# Tuning a minibinder against an IclR family regulator

The target is an IclR family transcriptional regulator domain-containing protein from Actinomycetes, and the sequence here may cover just one domain. The binder is a helical protein of 71 residues.

Target sequence: GGAGQLAALRDELTSAAYLTFYEDGEIRVAEIVDSARAPRVDLWVGFEDAGHATALGKSVLRELDAESRKDYLSRHHLADLTPRTITDAPELLRRLDSSPVAPAVTDLEEYALGTVCIAVPVYSGDTLGSLGVSLRADRLSRLEEVRARLLPTANRVTRGLSLTI

Starting binder: DEFERLLDEFRDVGGGDLSDQQRRMLRNFQRRYDEFRRRRRSGRFDDDDRERARALHRQLRLYIEYLREDR

The predicted pose of the binder on its target:
């Protein structure tokens, strides 16, 4: 299942892996797969409150239509989490729409200092989600390697979830 | 306690002349710390709360280091 795909990704990349879904207007974490060698990000603020700052949440936001994105942002305070957090909704949306590395979305210490994350969208039937991994910020040079492995894994996860009736 | 000492250290960065963003962050750290204190007093402080509190502590330390290093 999805947990098995996340564990394989974690082991291949030596990076914690995360799966989220957008349900009832909220971004919920469905799975975190980590280990001693692949520690999870400091989860000091719940992902539900940090959709604007995590690669996982921003990946979802980029996939939502304009009306749904506006609705989400109207219901969520864009809290300052780090010096790099984008807290202006128009600026956030502009950056999401102009990303040159689509479909991937990154968060370079926007959620938590010391950590960078990258995520891509996944789907479970009609349900949108995101699949992502986190890296230590001092290992940012690995970002392209991680990006290259993330999209094929996301496609397998989406296909597996879609085969369930 | 140690977290309150770190909050005082945050307040003193740059001679105590905090930016608007820094003041918002200080309030965010304080608010989350107060929430954990309330949960501890009510007996609702579980292992997840403990892990989040450790993460909050680490993030505060890293933020102070960031401000001192002029990133």
């Amino acid at each position: 299942g999805g947990a098995g795909q996340l564990a394989a990704l974690r082991d291949e990349l030596t990076s914690a892996a995360y799966l989220t879904f957008y349900e009832d207007g909220e971004i919920r974490v469905a799975e975190i797969v980590d280990s001693a060698r692949a520690p999870r990000v400091d989860l000091w603020v719940g992902f539900e409150d940090a959709g604007h700052a995590t690669a996982l949440g921003k990946s979802v936001l980029r996939e939502l239509d304009a009306e749904s994105r506006k609705d989400y942002l109207s219901r969520h305070h864009l809290a300052d989490l780090t010096p790099r957090t984008i807290t202006d909704a128009p600026e956030l949306l502009r950056r999401l729409d102009s990303s040159p590395v689509a479909p991937a979305v990154t968060d370079l210490e926007e959620y938590a200092l010391g950590t960078v994350c990258i995520a891509v969208p996944v789907y479970s039937g009609d349900t949108l989600g995101s699949l992502g991994v986190s890296l230590r910020a001092d290992r940012l040079s690995r970002l392209e390697e991680v990006r290259a492995r993330l999209l094929p894994t996301a496609n397998r996860v989406t296909r597996g979830l879609s085969l369930t009736i | 306690d140690e977290f309150e000492r770190l909050l005082d250290e945050f307040r003193d960065v740059g001679g105590g002349d905090l930016s608007d963003q820094q003041r918002r962050m200080l309030r965010n750290f304080q608010r989350r710390y107060d929430e954990f204190r309330r949960r501890r007093r009510s007996g609702r402080f579980d292992d997840d709360d403990r892990e989040r509190a450790r993460a909050l502590h680490r993030q505060l330390r890293l933020y102070i280091e960031y401000l001192r290093e002029d990133r």

The site is made of target loops. One carries D42, L43, W44 and V45, another runs from A79 to P83, and a third supplies A112 and L113. The binder meets them with its second and third helices.

All structures and binding effects here are computed, not measured in a laboratory. Every mutation is in the binder, and each variant is compared with the parent sequence, the best design up to that point.

## 1. L18->P/R71->Q

Binder residues L18 and R71 sit in loops, with no lasting target contact. When both mutations enter the parent sequence, predicted binding holds steady.

Neither new residue reaches the target, and contacts elsewhere shift only modestly. The parent sequence stays.

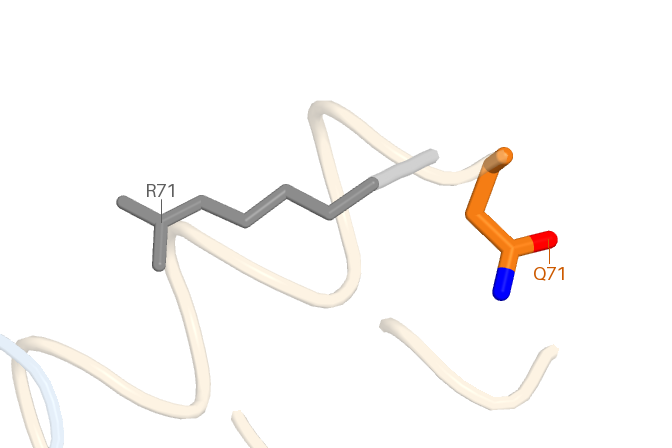
R71->Q, with the old binder laid onto the new pose, the old side chain gray and the new one orange; no target residue (blue in these close-ups) is near enough to draw. The close-ups each come from a single predicted structure, whose polar contacts are dashed; the text follows the consensus of the predictions, so the two can differ.

## 2. M25->I/R32->V

On helix 2, M25 rests against target D80 and L81, and R32 against target V45. The binding outlook for this pair is likely positive.

I25 keeps the contact with target D80 and trades L81 for T82 and P83, while V32 only grazes target W44 and V45. Binder R52 gains a hydrogen bond to the target's W44 backbone. Compact, branched isoleucine may fit this loop better than flexible methionine, though either mutation could be responsible. Both join the parent sequence.

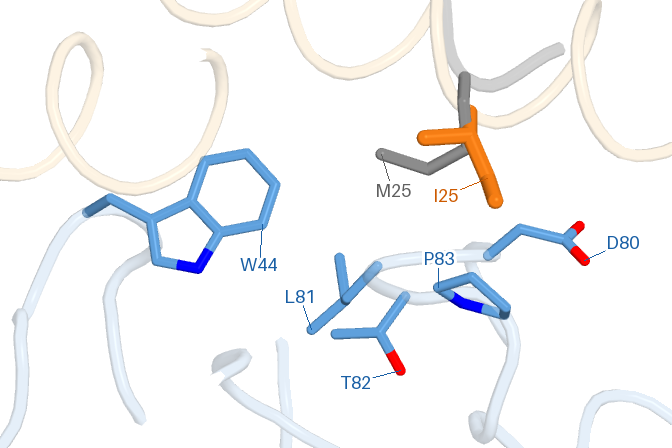
M25->I beside target W44, D80, L81, T82 and P83.

## 3. R52->Y/Y66->D

On helix 3, R52 hydrogen-bonds to the backbone of target L43 and W44, and Y66 lies against target P83. This variant is predicted to bind far less strongly than the parent sequence.

It has no reliable modelled placement, so its contacts are unknown. Aspartate would be a poor substitute for an aromatic ring against proline, and tyrosine might crowd the loop near position 52. Both mutations are dropped.

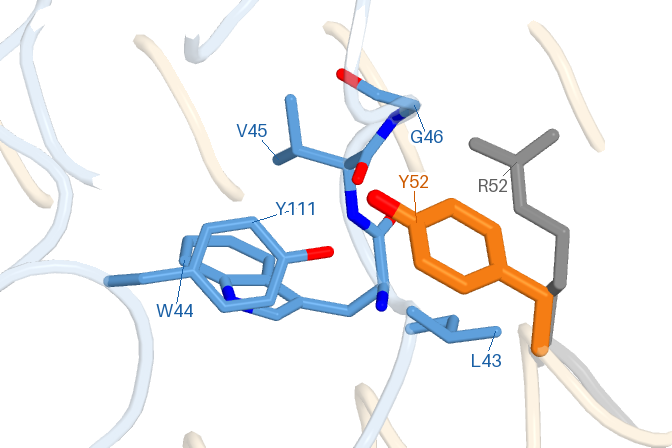
R52->Y, laid onto the earlier design's pose, near target L43, W44, V45 and G46.

## 4. R24->M/N28->M

R24, on helix 2, forms a salt bridge with target D80. One turn along, N28 brushes target A79, D80 and L81. With methionine at both positions, predicted binding declines sharply.

The complex is too uncertain to read. Methionine cannot pair with aspartate's negative charge, so losing the salt bridge is a plausible cause, but the change at 28 may also contribute. The parent sequence stays.

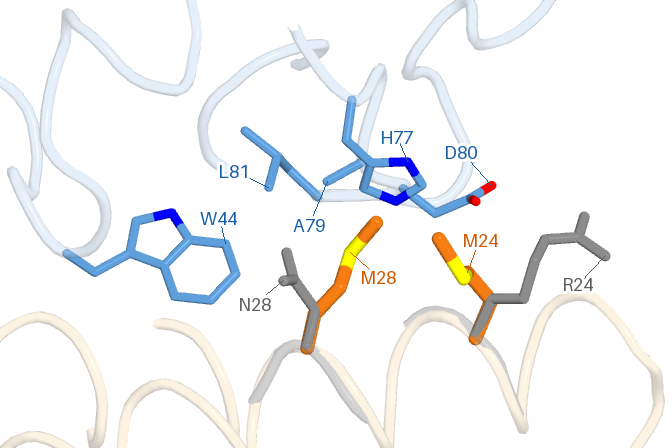
R24->M/N28->M, laid onto the earlier design's pose, near target W44, A79, D80 and L81.

## 5. A55->K/Q59->Y

Both helix 3 residues nestle against target D42 and W44. Q59 also touches target A112 and hydrogen-bonds to D42 and the L113 backbone. The predicted binding outlook is strongly negative.

No dependable pose emerges. Both replacements are larger, and tyrosine is unlikely to reproduce the bonds of glutamine's amide, so crowding and lost hydrogen bonds are reasonable suspects. Neither is kept.

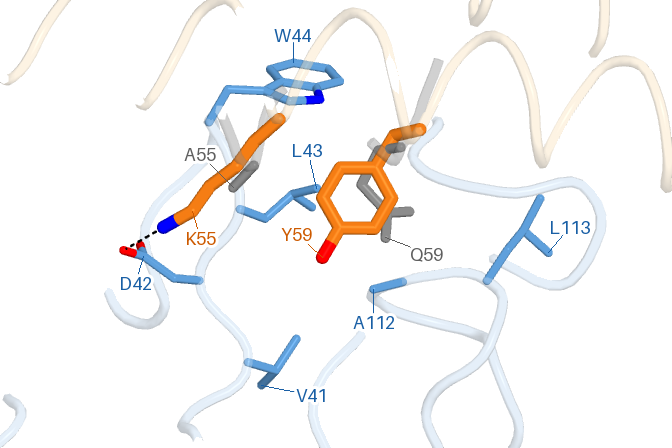
A55->K/Q59->Y among target D42, L43, W44, A112 and L113.

## 6. N28->T/A53->L

N28 makes only glancing contact with target A79, D80 and L81, and A53, on helix 3, has no steady partner on the target. The variant is expected to bind more strongly than the parent sequence.

T28 leans on target W44 and hydrogen-bonds to the D80 backbone, linking two target loops. Threonine suits that job, offering both a methyl group and a hydroxyl. L53 stays clear of the target but could help indirectly, since leucine is comfortable in helices. Their effects are not separated, and both join the parent sequence.

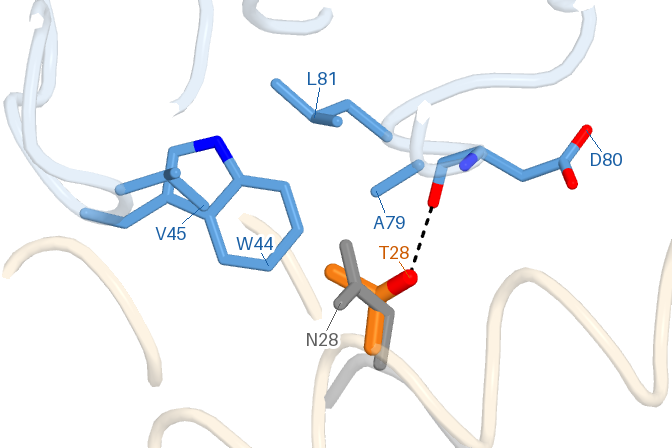
N28->T with target W44, V45, A79, D80 and L81.

## 7. R24->N/R31->W

R24 holds its salt bridge to target D80, while R31, also on helix 2, skims target A79. When this pair is introduced, predicted binding falls steeply.

N24 still hydrogen-bonds to target D80, but carries no charge, and W31 finds no stable contact. As with methionine at 24, the missing charge pair may explain the loss, although tryptophan could share the blame. The variant is set aside.

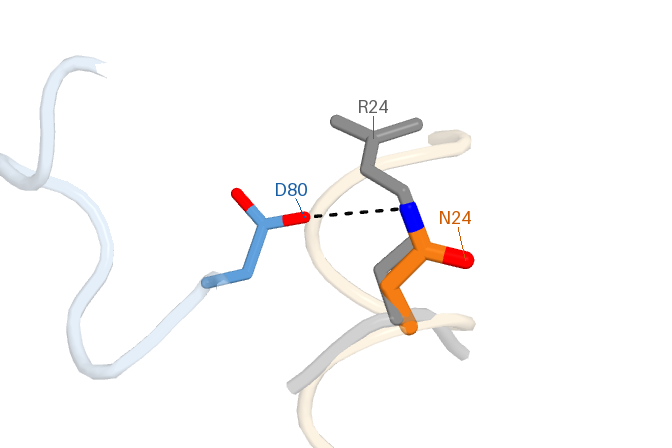
R24->N facing target D80.

## 8. Q21->K/Y66->W

Q21, on helix 2, touches target P83 and hydrogen-bonds to its backbone. Y66 meets the same proline from helix 3. The binding outlook is likely neutral.

K21 stays against target P83, adds a salt bridge to D80 and moves its backbone hydrogen bond to T85. W66 covers target P83 and L113. The extra contacts bring no predicted benefit, perhaps because binder R24 already pairs with target D80. The parent sequence is unchanged.

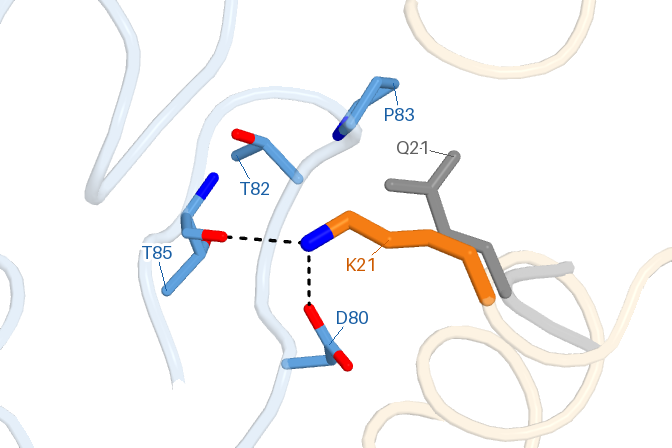
Q21->K near target D80, T82, P83 and T85.

## 9. S42->A/Y66->W

Binder S42, on helix 2, makes no regular target contact, and Y66 sits against target P83. This variant is predicted to bind about as strongly as the parent sequence.

Binder A42 remains off the interface, and W66 again spans target P83 and L113. Either aromatic ring seems adequate against the proline. Neither mutation is carried forward.

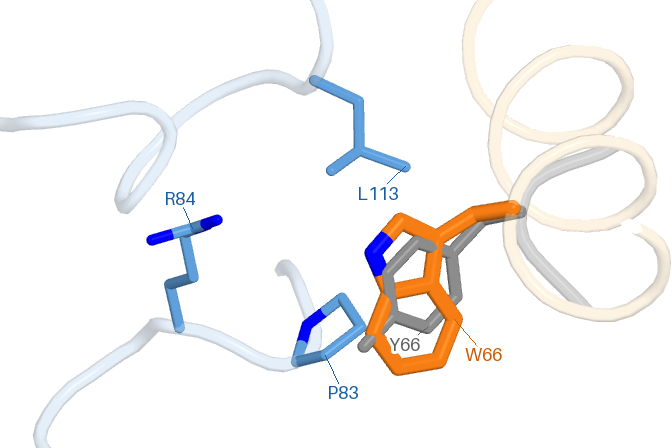
Y66->W beside target P83, R84 and L113.

## 10. Q21->K/F29->M

Q21 bonds to the backbone of target P83, and F29, on helix 2, lies against target W44. With these mutations, computed binding stays about level.

K21 repeats its contacts from variant 8, and M29 keeps touching target W44. A flexible hydrophobic side chain can apparently stand in for the ring here, at least alongside K21. The parent sequence stays.

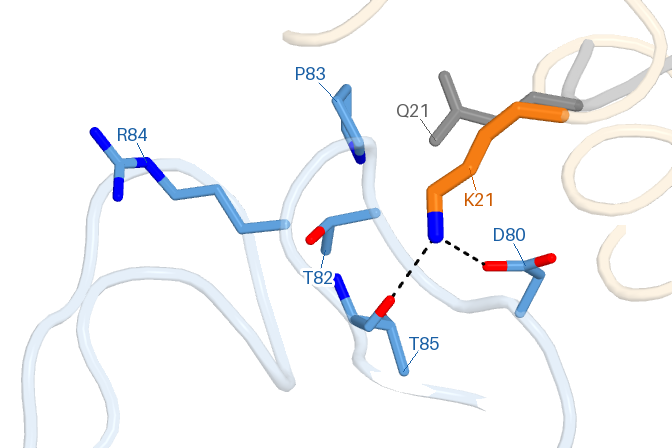
Q21->K with target D80, T82, P83, R84 and T85.

## 11. E51->S/Y63->L

On helix 3, E51 has no persistent target contact, while Y63 sits against target P83 and L113. The predicted outlook for binding is markedly negative.

L63 touches the same target residues, and S51 touches none. However, binder Q59 loses its hold on target D42, hydrogen bond included. The smaller leucine may let helix 3 settle differently, or serine may weaken the helix itself. Both are discarded.

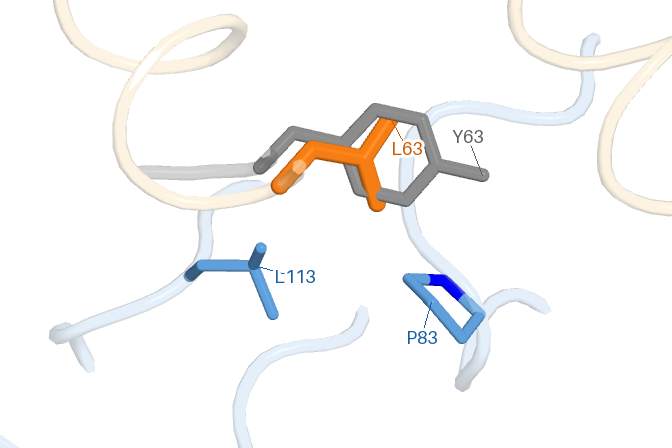
Y63->L against target P83 and L113.

## 12. L56->D/Y66->R

These helix 3 residues make nonpolar contacts, L56 with target W44 and Y66 with target P83. The variant is expected to bind much more weakly than the parent sequence.

Its position on the target cannot be modelled with confidence. Each mutation puts a charge against a nonpolar ring, which probably costs water contacts without supplying a partner in return. Neither is kept.

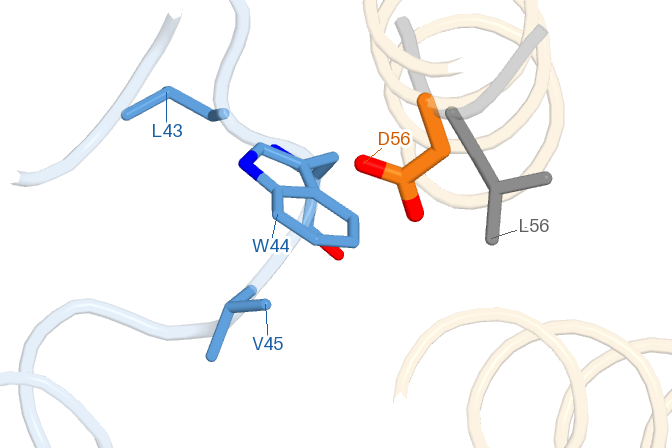
L56->D, laid onto the earlier design's pose, near target L43, W44 and V45.

## 13. L56->D/R58->K

L56 contacts target W44, and R58, also on helix 3, forms a salt bridge with target D42. When both are replaced, predicted binding drops substantially.

D56 touches target L43 and hydrogen-bonds to the W44 backbone, but gives up leucine's nonpolar contact. K58 keeps the positive charge yet no longer engages the target. Binder Q59 also lets go of target D42, and T28 of W44. Damage around both target residues probably contributes, and the parent sequence stays.

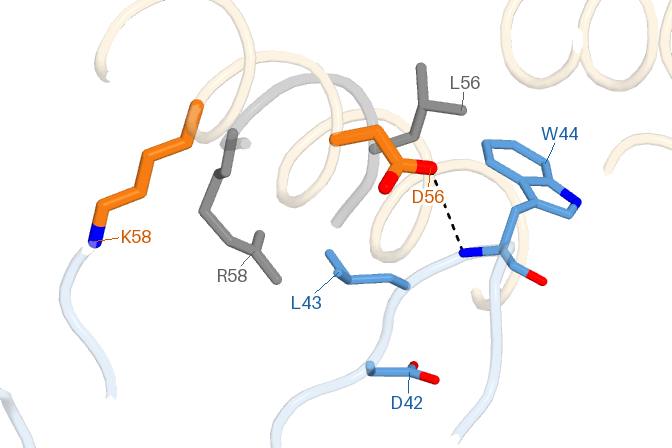
L56->D/R58->K around target D42, L43 and W44.

## 14. T28->S/R52->K

T28 touches target W44 and bonds to the D80 backbone. In the current parent sequence, R52 bonds to the backbone of target L43. The binding outlook is likely neutral.

S28 keeps the hydrogen bond but loses target W44, and K52 only brushes target L43 and W44. This suggests that the hydroxyl at 28 matters more than the methyl. The variant is not adopted.

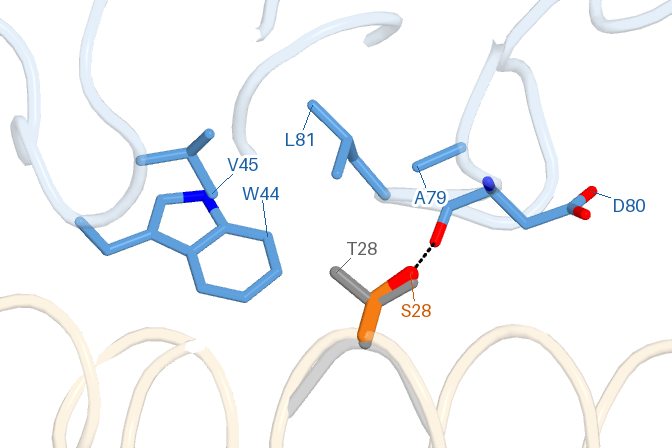
T28->S near target W44, V45, A79, D80 and L81.

## 15. R24->K/L56->Q

R24 pairs with target D80, and L56 rests on target W44. This variant is predicted to bind less strongly than the parent sequence.

K24 touches target D80 without forming the salt bridge, so charge alone may not be enough. Q56 stays against target W44 and bonds to the backbone of W44 and V45. The tryptophan also changes partners, leaving binder T28 and F29 for E35 and F36. Either the lost bridge or this rearrangement could explain the decline, and both mutations are dropped.

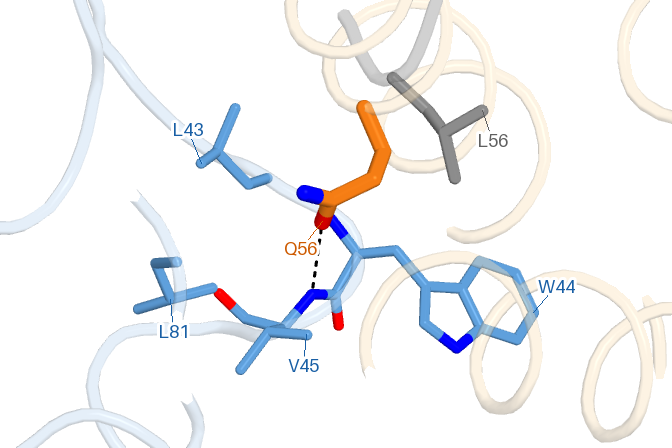
L56->Q beside target L43, W44, V45 and L81.

## 16. D1->S/Q30->R

Neither D1, at the binder's tip, nor Q30, on helix 2, has a steady target contact. With both mutated, predicted binding is essentially unchanged.

S1 and R30 also remain off the interface, which probably explains why the added net positive charge does so little. The parent sequence stays.

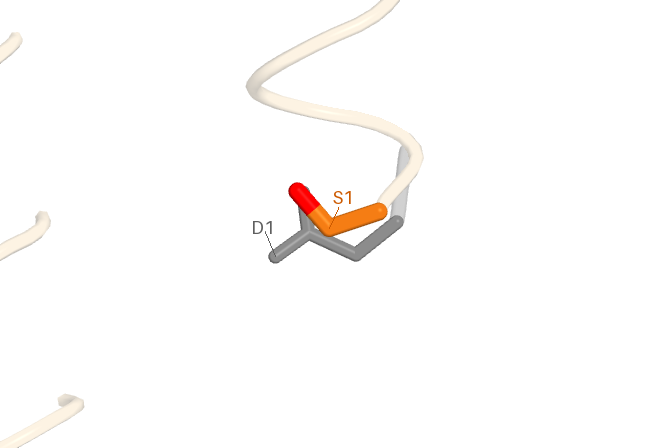
D1->S, with no target residue close enough to draw.

## 17. D8->A/R52->A

D8 lies on helix 1, out of contact with the target, while R52 bonds to the backbone of target L43. The binding outlook is likely neutral.

A8 makes no contact, and A52 barely reaches target L43 and W44. As lysine also suggested, the arginine's hydrogen bond looks dispensable. The loss in variant 3 therefore more likely reflects tyrosine's bulk or Y66->D. Neither mutation is retained.

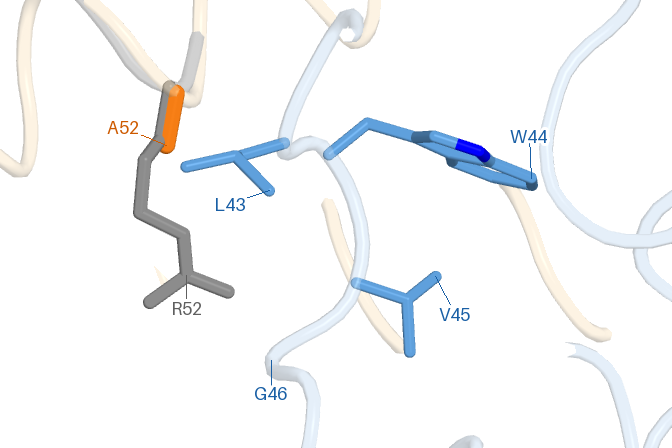
R52->A near target L43, W44, V45 and G46.

## What this target wants

The best design is variant 6, carrying M25->I/N28->T/R32->V/A53->L. It is predicted to bind better than the starting binder, with a confidently modelled interface.

Final binder: DEFERLLDEFRDVGGGDLSDQQRRILRTFQRVYDEFRRRRRSGRFDDDDRERLRALHRQLRLYIEYLREDR

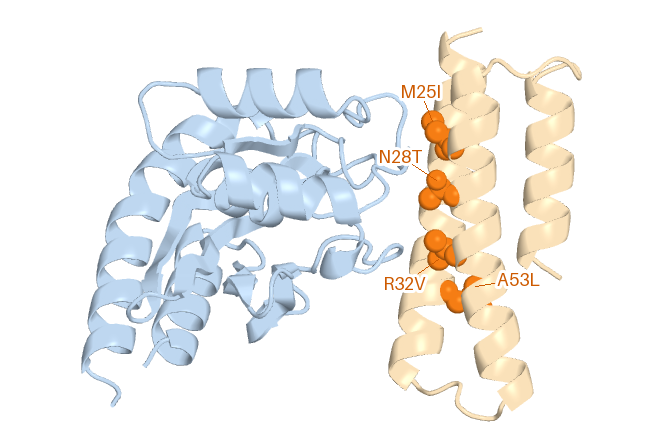
The final complex, with the target pale blue, the binder pale orange and the side chains that differ from the start as orange spheres.

The predictions favor nonpolar cover for target W44: leucine at binder position 56, phenylalanine or methionine at 29, and alanine at 55. Along target D80 to P83, they favor isoleucine at 25 and a small hydroxyl-bearing residue at 28. Over target P83 and L113, they favor tyrosine at 63 and tyrosine or tryptophan at 66, with binder L62 also touching L113.

The favored polar anchors are binder R24 for target D80, and binder R58 and Q59 for target D42. Lysine reproduces neither arginine's salt bridge. Binder position 21 accepts glutamine or lysine, and 52 accepts arginine, lysine or alanine.

The predictions argue against polar or charged residues at 56, charges at 66, extra bulk at 55 and 59, and shrinking 63. Because mutations come in pairs, these preferences are inferences about individual positions. Added contacts alone do not ensure better predicted binding, so the safer course is to preserve the anchors and the nonpolar cover between them.